# Recognition of a DUF4219 protein by a nanobody

The target was a DUF4219 domain-containing protein from Puccinia sorghi, possibly a single domain of it: MEKINATILKTTIEAIPVLTEENYSSWRTRILALFKLGSVKHQRLNGKPALEESDNTILCAIIIAKLSATTHNNVVNSTNEDESIKLWKVISKRFISSESSNRA

The starting design was a 118-residue nanobody: QVQLVESGGGLVQPGGSLRLSCVDSRSNIDDYYANWYRQAPGKERELVAALILEDITDYADSVKGRFTISRDNAKNTVYLQMRDLKPEDTAVYYCNLYLSSKRDDNPWGQGTQVTVSS

Predicted complex (target, then binder):
């Protein structure tokens, strides 16, 4: 279970592109899949439907690794860098606004 | 400090519906995992519904298909929509906001009583 799932997880992580204005929808979907996987695992093992501390730390590192230097400098700071849900939220706010302007 | 206020409970007949609300005047609920728990007399508090992100949710088997957790960020409110209520749903219902980097040290609110009786 672990080794097969770990291989699938590694492949999933490697497939995540560096975030751009043009790929936010794809980037977002892939990150949400990791949140879902970690949250389901935590609930099954510990009865808590949130990422446990170690999974949160790993997901923070993954999110940050998939940001350009410019995006990192614009959105990541000491208030959000250690909580993956906060990182995801600040990035979403920044890039959802960009996608909303697609209607023009 | 997080200070949660639950509301919307009451006395309802079997088959009825209620919508519970959870607000926190001191925190932006959008920054947290949101959960609903319930506690019946003489029982331990149990997880009822969880909202992780957007449409990623999970429910206790006993309430699946009947309860819906949701969030309205404009009102800074978390909801639990309860439908087809049953006597075994009778309990005090609690909301909780949670972060992975912090332990479970958020104080519980007073809760809101739901009583399902004919």
């Amino acid at each position: 279970m672990e080794k097969i799932n770990a291989t699938i997880l590694k492949t999933t992580i490697e497939a995540i592109p560096v975030l751009t204005e043009e790929n936010y929808s794809s980037w977002r979907t892939r990150i949400l899949a990791l949140f879902k996987l970690g949250s389901v695992k935590h609930q099954r093992l510990n009865g808590k439907p949130a990422l446990e501390e170690s999974d949160n730390t790993i997901l923070c590192a993954i999110i940050i690794a998939k940001l350009s230097a410019t995006t990192h400098n614009n959105v990541v700071n000491s208030t959000n860098e250690d909580e993956s849900i906060k990182l995801w939220k600040v990035i979403s706010k920044r890039f959802i606004s960009s996608e909303s302007s697609n209607r023009a | 400090q997080v200070q949660l206020v639950e509301s919307g409970g009451g006395l309802v007949q079997p088959g009825g519906s209620l919508r519970l609300s959870c607000v926190d005047s001191r925190s932006n609920i959008d920054d947290y995992y949101a959960n609903w728990y319930r506690q019946a007399p003489g029982k331990e508090r149990e997880l009822v519904a969880a909202l992780i992100l957007e449409d990623i949710t999970d429910y206790a088997d006993s309430v699946k298909g009947r309860f819906t957790i949701s969030r309205d960020n404009a009102k800074n409110t978390v909801y639990l929509q309860m439908r087809d209520l049953k006597p075994e749903d009778t309990a005090v219902y609690y909301c909780n906001l949670y972060l992975s980097s912090k332990r479970d040290d958020n104080p519980w609110g007073q809760g809101t009583q739901v009583t399902v009786s004919s």

The site comprised several target helices and loops. The binder's CDR2 lay against target Leu32, Phe35, Ile85 and Trp88. CDR1 reached target Ala50, Ile85 and Lys89, while CDR3 met a polar surface that included target Glu53, Asn56 and Glu83.

All structures and outcomes described here were model predictions, untested by experiment. Numbering runs sequentially along each chain, without an antibody scheme, and residues belong to the binder unless assigned to the target. In each round, a script mutated the working design, meaning the best design so far.

## CDR1 and CDR3 around target Glu83 and Ile85

Round 1 introduced Y32F/S100R, and modelled binding fell far below that of the working design. Tyr32 had only grazed target Ile85, whereas Ser100 had rested on target Asn56 and hydrogen-bonded to target Glu83 and the target's Leu51 backbone. Arginine may have been too bulky there, but the variant could not be placed reliably.

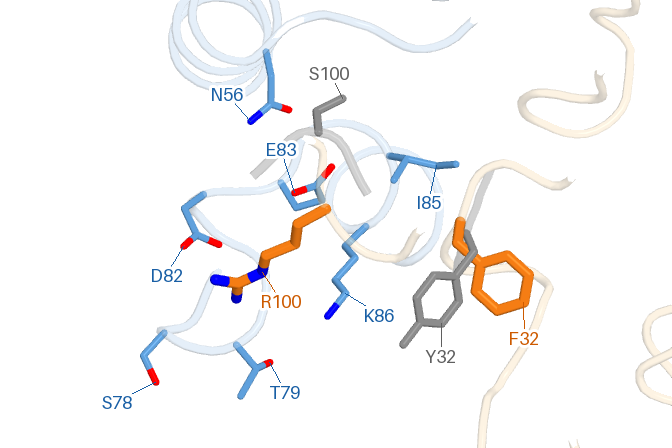
Y32F/S100R, laid onto the earlier pose near target Asn56, Glu83 and Ile85, with old side chains gray, new ones orange and target residues blue. The close-ups each come from a single predicted structure, whose polar contacts are dashed; only those that persist from model to model count as bonds in the text.

In round 2, D31R/Y33F/R103N/D104R was predicted to render the binder less potent than the working design. Tyr33 had lain against target Ala50 and Ile85, and Arg103 had formed a salt bridge with target Glu53. The new contacts were uncertain, but asparagine could not keep that bridge, and Arg31 might have been repelled by target Lys86 and Lys89.

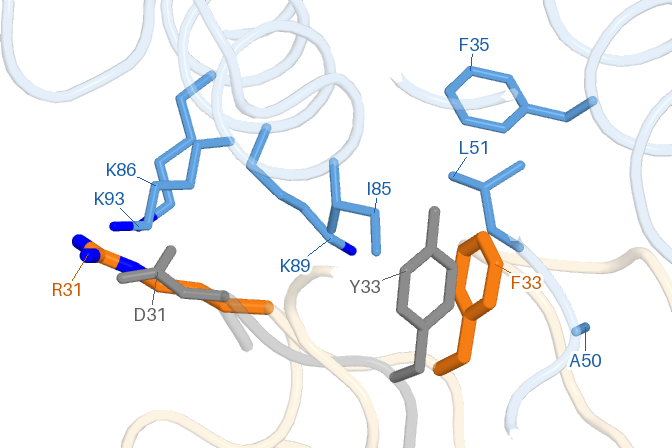
Y33F and D31R with target Ala50, Ile85, Lys86 and Lys89.

The D31V/S100L/R103N variant of round 3 looked, in the model, like a far worse binder than the working design. No dependable pose emerged. Losing the Ser100 hydroxyl and the Arg103 charge together plausibly left CDR3 less suited to its polar surroundings.

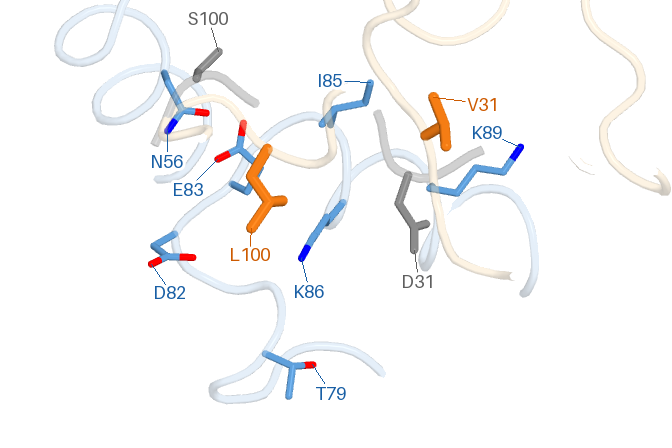
S100L and D31V, laid onto the earlier pose near target Asn56, Glu83 and Lys89.

## CDR2 and the patch around target Trp88

Round 4 tried D31T/Y33H/L53N/L99P, whose predicted hold on the target was far looser than the working design's. Leu53 had nestled among target Leu32, Phe35, Ile85 and Trp88, and Leu99 against target Glu83 and Lys86. Polar asparagine seemed a poor match for the hydrophobic patch, although without a trustworthy structure the other mutations remained suspects too.

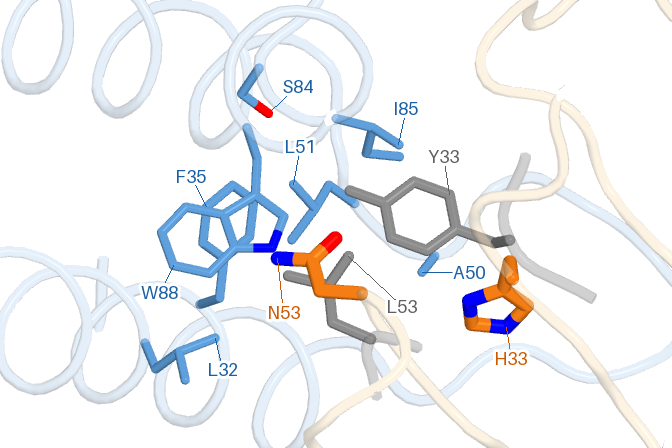
L53N and Y33H with target Leu32, Phe35, Ile85 and Trp88.

After L53Y/E54K/L99Y in round 5, computed binding moved sharply downward from the working design. Glu54 had paired with target Arg28, so lysine would have turned an attraction into a repulsion. The tyrosines may also have crowded spaces that suited leucine, though the bound geometry was unresolved.

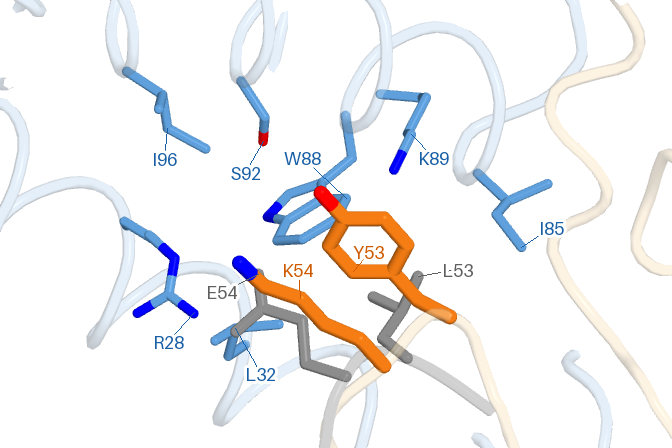
L53Y and E54K, laid onto the earlier pose near target Arg28, Leu32 and Trp88.

Round 6 brought Y33F/I52P/R103N, which was expected to make the binder less potent than the working design. Ile52 had only brushed target Ser39 and Ile85, but proline could have distorted CDR2 beside Leu53. The charge facing target Glu53 was also removed again. The model settled on no clear arrangement.

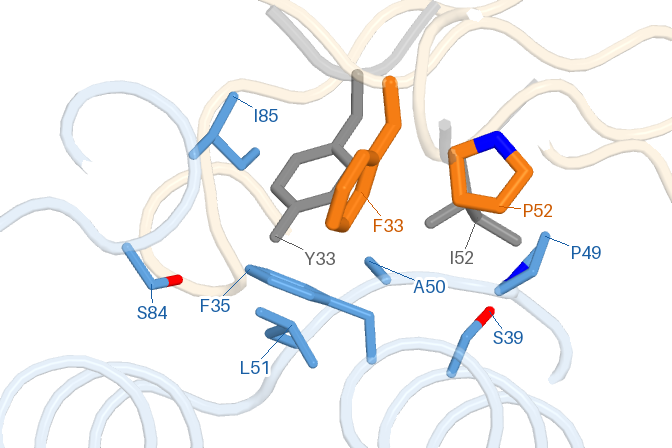
Y33F and I52P with target Phe35, Ser39, Ala50 and Ile85.

## The target loop around Ala50 and its neighbouring helices

In round 7, the N28I/D30S/D31L/S100P variant was predicted to be neither a better nor a worse binder than the working design, and it was not kept. Pro100 stayed against target Asn56 but gave up serine's hydrogen bonds, and Ser30 lost aspartate's salt bridge to target Lys89. In possible compensation, Glu54 paired with that lysine and Tyr98 hydrogen-bonded to the backbone of target Leu51.

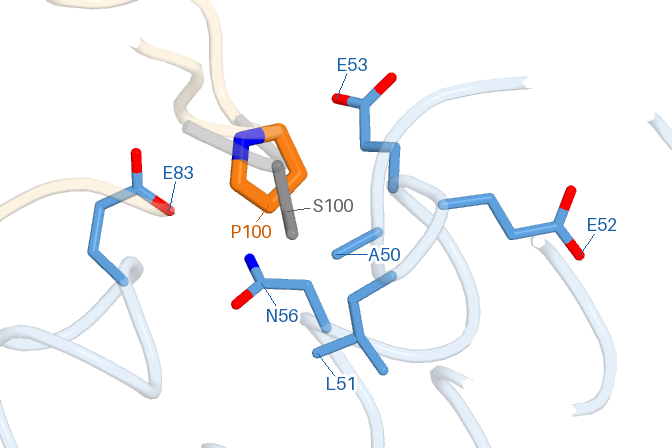
S100P with target Leu51, Asn56 and Glu83.

Judged against the working design, the D58L/L99I/D104Y variant of round 8 had a looser computed hold. Neither aspartate had made steady contact, and isoleucine preserved the hydrophobic character of Leu99 beside target Glu83 and Lys86. With the variant's position uncertain, the contacts did not explain the loss.

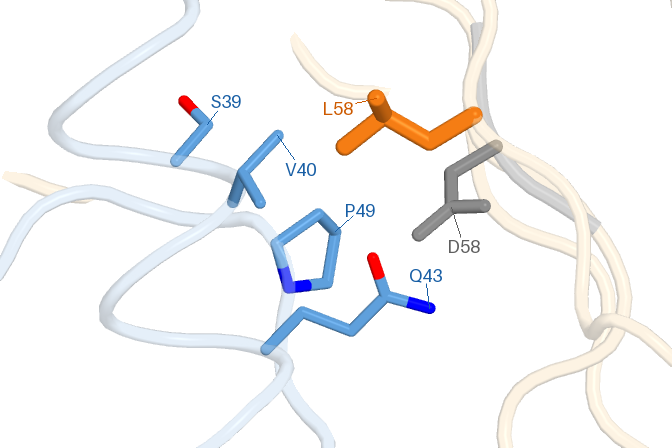
D58L with target Ser39, Val40, Gln43 and Pro49.

Round 9 combined Y33F/I52V/L53N, and modelled binding dropped relative to the working design. No reliable complex was obtained. The changes at positions 33 and 52 were chemically mild, which made an amide facing target Phe35 and Trp88 a likely, though unisolated, cause.

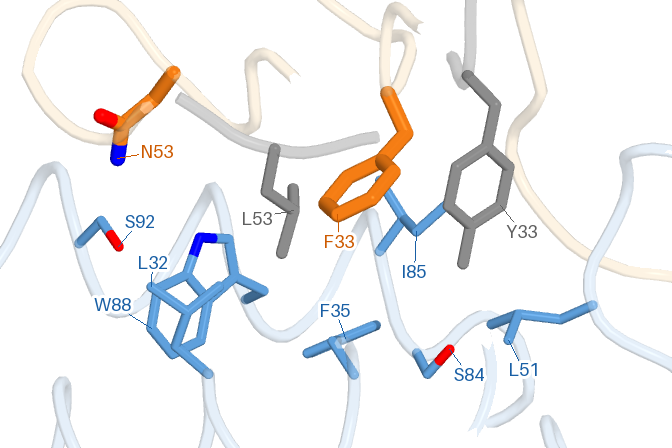
Y33F and L53N with target Leu32, Phe35, Ile85 and Trp88.

In round 10, Y33D/I52V/L99V/S101R left the binder with lower predicted potency than the working design. The mutations removed the Tyr33 ring from target Ala50 and Ile85, shortened Leu99, and discarded the Ser101 hydroxyl that had bonded to target Glu83. Arginine might have paired with that glutamate, but there was no credible pose to show it.

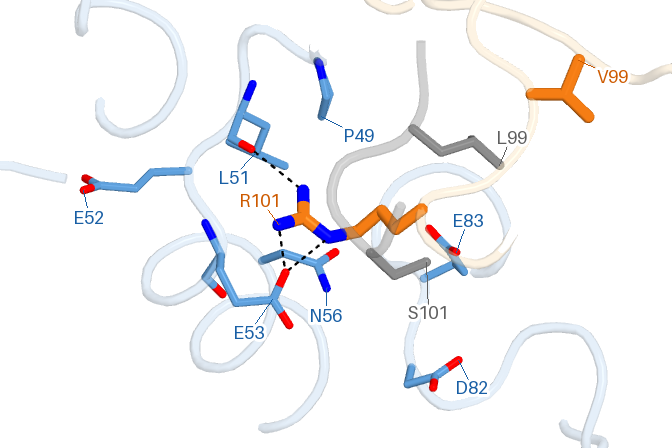
S101R and L99V with target Glu53, Asn56, Asp82 and Glu83.

The L53R/S100G variant of round 11 looked, by prediction, like a much worse binder than the working design. Its placement was doubtful. Arginine would have brought a charge into the hydrophobic seat of Leu53, while glycine removed the side chain that had reached target Leu51 and Asn56 and may have loosened CDR3.

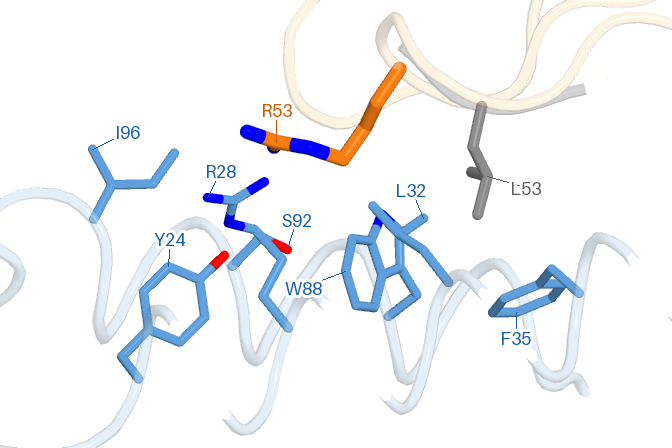
L53R with target Arg28, Leu32, Phe35 and Trp88.

Round 12 tried D58Y/S100P/K102R, whose predicted hold was firmer than the working design's, so it became the new working design. Tyr58 reached target Ala50, where aspartate had made no lasting contact. Pro100 kept its place on target Asn56, perhaps stiffening the loop, while Arg102 came near the like charge of target Lys86.

The binder also shifted. Asn35 left target Pro49, and Tyr33 moved from target Ala50 to target Leu51, gaining hydrogen bonds to target Ser84 and the target's Ile85 backbone. This reseating may have produced the gain, but no single mutation could be credited.

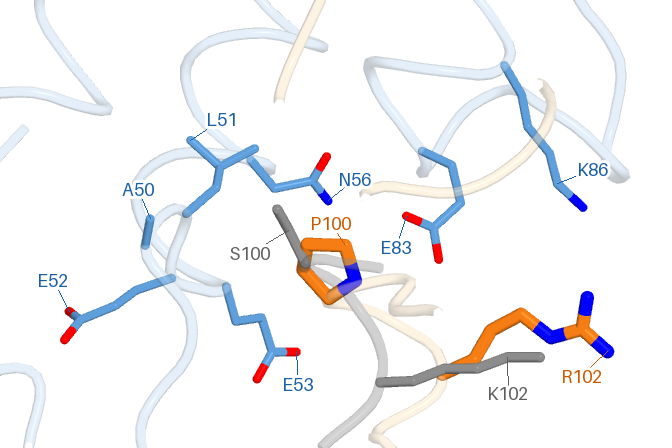
S100P and K102R with target Asn56, Glu83 and Lys86.

After A34I/Y58T in round 13, modelled binding moved upward from the working design, and both mutations were carried forward. Position 34 had no steady target contact before or after. Thr58 merely skimmed target Ser39, Val40 and Ala50, giving up tyrosine's packing, while Ile52 settled onto target Leu51. An indirect adjustment of the loops was possible, but the contacts offered little explanation.

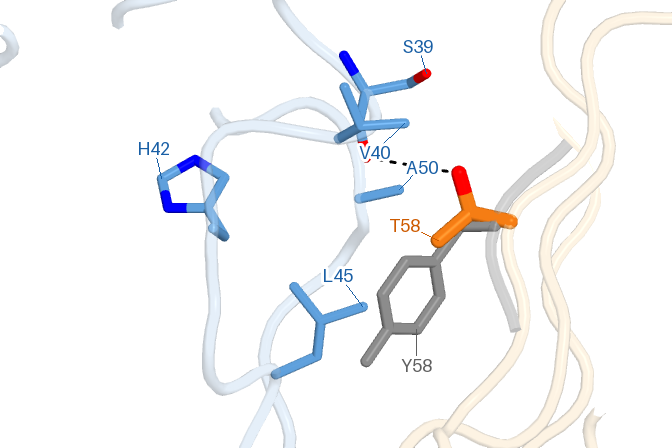
Y58T with target Ser39, Val40 and Ala50.

In round 14, N28T/D30S/I52G/T58Y was predicted to render the binder more potent than the working design, which it replaced. Thr28 lightly touched target Lys89, and Ser30 hydrogen-bonded to that lysine in place of aspartate's salt bridge. Gly52 surrendered isoleucine's packing against target Phe35 and Leu51, while the restored Tyr58 now lay on target Leu45.

Elsewhere, Leu99 met target Lys86 and Arg102 gained a salt bridge to target Asp82, although Tyr33 lost its bond to the target's Ile85 backbone. Tyrosine had left position 58 in one improvement and returned in the next, so its value probably depended on context, perhaps on room freed at position 52.

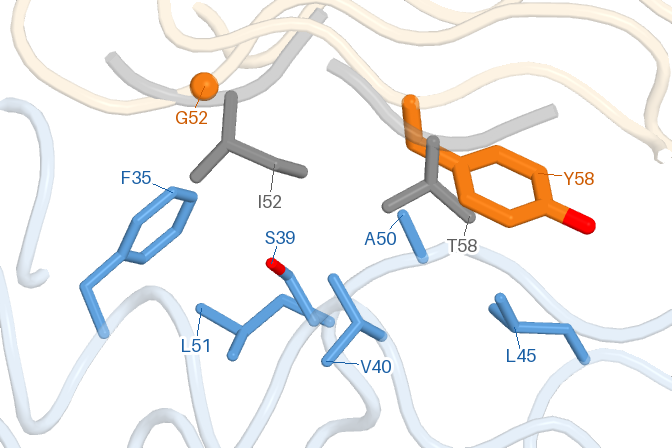
T58Y and I52G with target Phe35, Leu45 and Leu51.

## The hydrophobic centre and its charged borders

The Y33V/R102H/R103H variant of round 15 looked, in the model, like a far worse binder than the working design. Val33 retained target Ile85 but lost tyrosine's packing with target Phe35 and Leu51 and its hydrogen bond to target Ser84. His102 lost arginine's salt bridges to target Asp82 and Glu83, and His103 traded the bridge to target Glu53 for a hydrogen bond and packing with target Asp82. New contacts, including an ion pair between Asp104 and target Lys86, apparently could not offset the lost reach and charge.

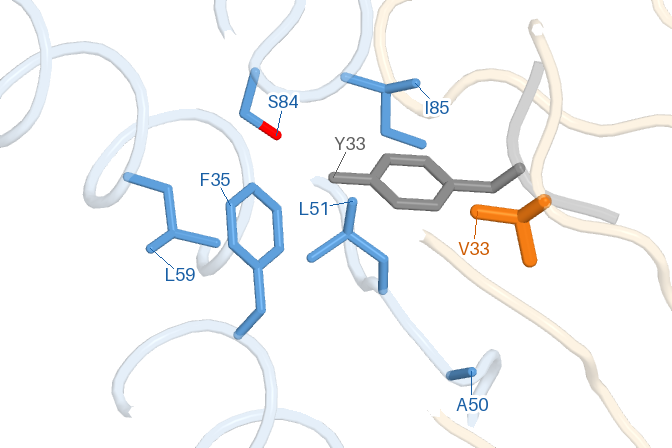
Y33V with target Phe35, Leu51, Ser84 and Ile85.

Judged against the working design, the E54L/Y98L variant of round 16 had a much looser predicted hold. Leu54 still lay against target Leu32 and Trp88 but lacked glutamate's salt bridge to target Arg28 and its hydrogen bond to the tryptophan. Leu98 lost tyrosine's contact with target Pro49. Leu53 also parted from target Leu32, and Arg102 lost its bridge to target Asp82. Packing alone seemed insufficient at position 54, though Y98L may have shared the blame.

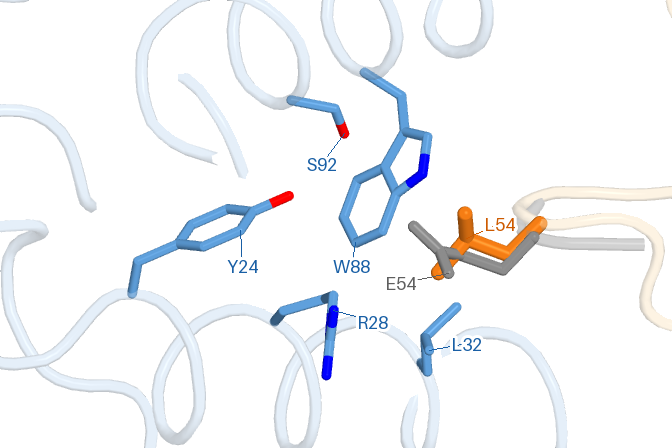
E54L with target Arg28, Leu32 and Trp88.

Round 17 introduced S30T/N35D/S101G/R103Y, and computed binding fell steeply from that of the working design. Ser101 had hydrogen-bonded to target Glu83 and the target's Asp82 backbone, and Arg103 had paired with target Glu53. Removing the hydroxyl and the charge plausibly unfastened CDR3, but the structure was too uncertain to exclude effects from CDR1.

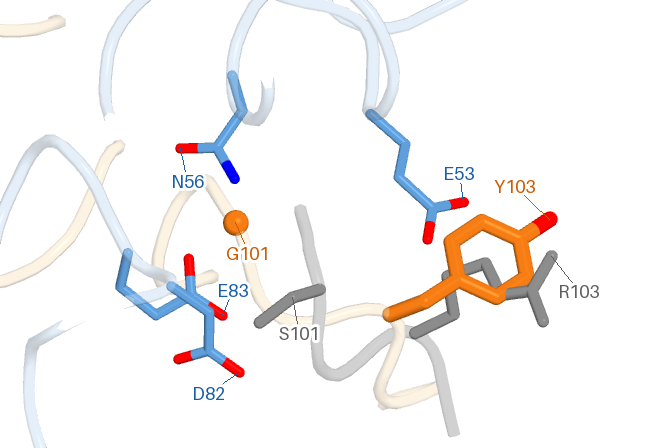
S101G and R103Y, laid onto the earlier pose near target Glu53, Asp82 and Glu83.

In round 18, Y33S/E54V/R102H was expected to leave the binder far less potent than the working design. No convincing binding mode was found. The variant lacked the ring that had covered target Phe35, Leu51 and Ile85, the acid facing target Arg28, and the arginine facing target Asp82 and Glu83, and any of these losses could have mattered.

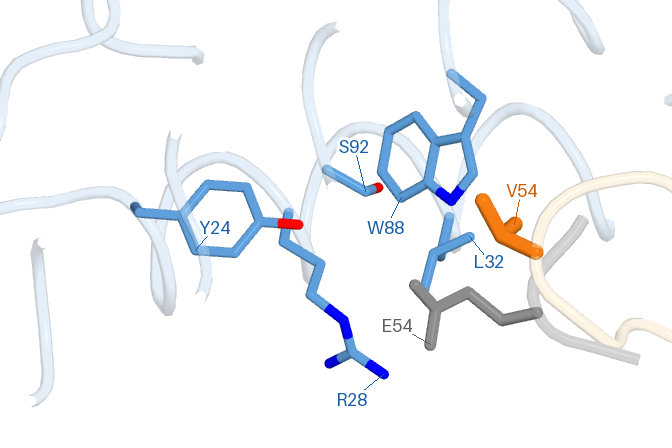
E54V, laid onto the earlier pose near target Arg28, Leu32 and Trp88.

The L53S/R102K variant of round 19 was modelled as a far worse binder than the working design. Ser53 kept only faint contact with target Ile85 and Trp88 in the patch leucine had filled. Lys102, although still positive, lost the bridges to target Asp82 and Glu83 and sat near target Lys86. The disturbance seemed to spread, since Tyr33 lost target Phe35 and Ser84, and Glu54 its hydrogen bond to target Trp88.

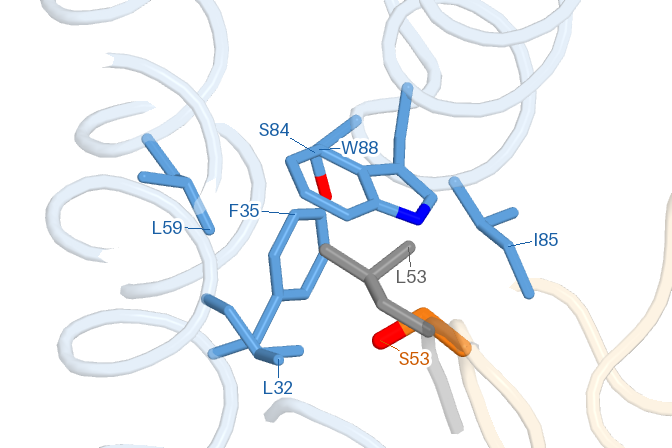
L53S with target Leu32, Phe35, Ile85 and Trp88.

## The interface as a whole

The best design came from round 14 and carried N28T/D30S/A34I/I52G/D58Y/S100P/K102R relative to the start. It had a confidently modelled interface and was predicted to bind far better than the starting nanobody.

Its sequence was: QVQLVESGGGLVQPGGSLRLSCVDSRSTISDYYINWYRQAPGKERELVAALGLEDITYYADSVKGRFTISRDNAKNTVYLQMRDLKPEDTAVYYCNLYLPSRRDDNPWGQGTQVTVSS

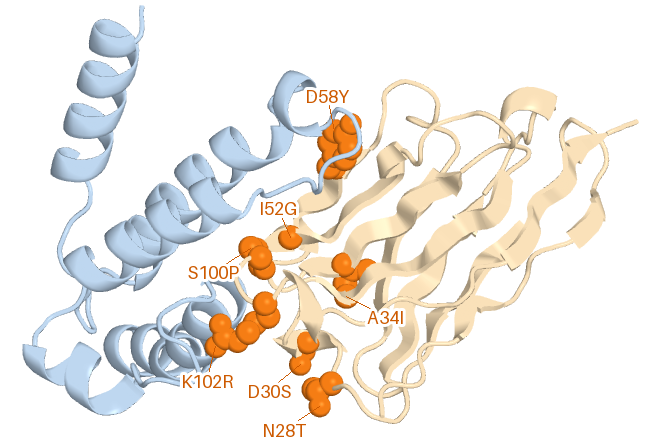
The final complex, with the target pale blue, the binder pale orange and side chains that differ from the start as orange spheres.

The predictions favored a hydrophobic centre bordered by matched charges. Leu53 and Ile56 covered the patch around target Leu32 and Phe35, while Tyr33 supplied a ring for packing and a hydroxyl for target Ser84. On one side, acidic Glu54 met target Arg28. On the other, small, polar Ser101 and the long, positive side chain of Arg102 engaged target Asp82 and Glu83, with Arg103 facing target Glu53. Tyr58, Tyr98 and framework Leu47 extended the packing over target Leu45, Pro49 and Ala50. Proline at 100, glycine at 52 and serine at 30 were accommodated.

The predictions disfavored variants with polar, charged or bulkier residues at 53, small residues at 33, no acid at 54, or replacements for the serine and arginines at 101 to 103. Because every round combined mutations, these preferences remained inferences about individual positions.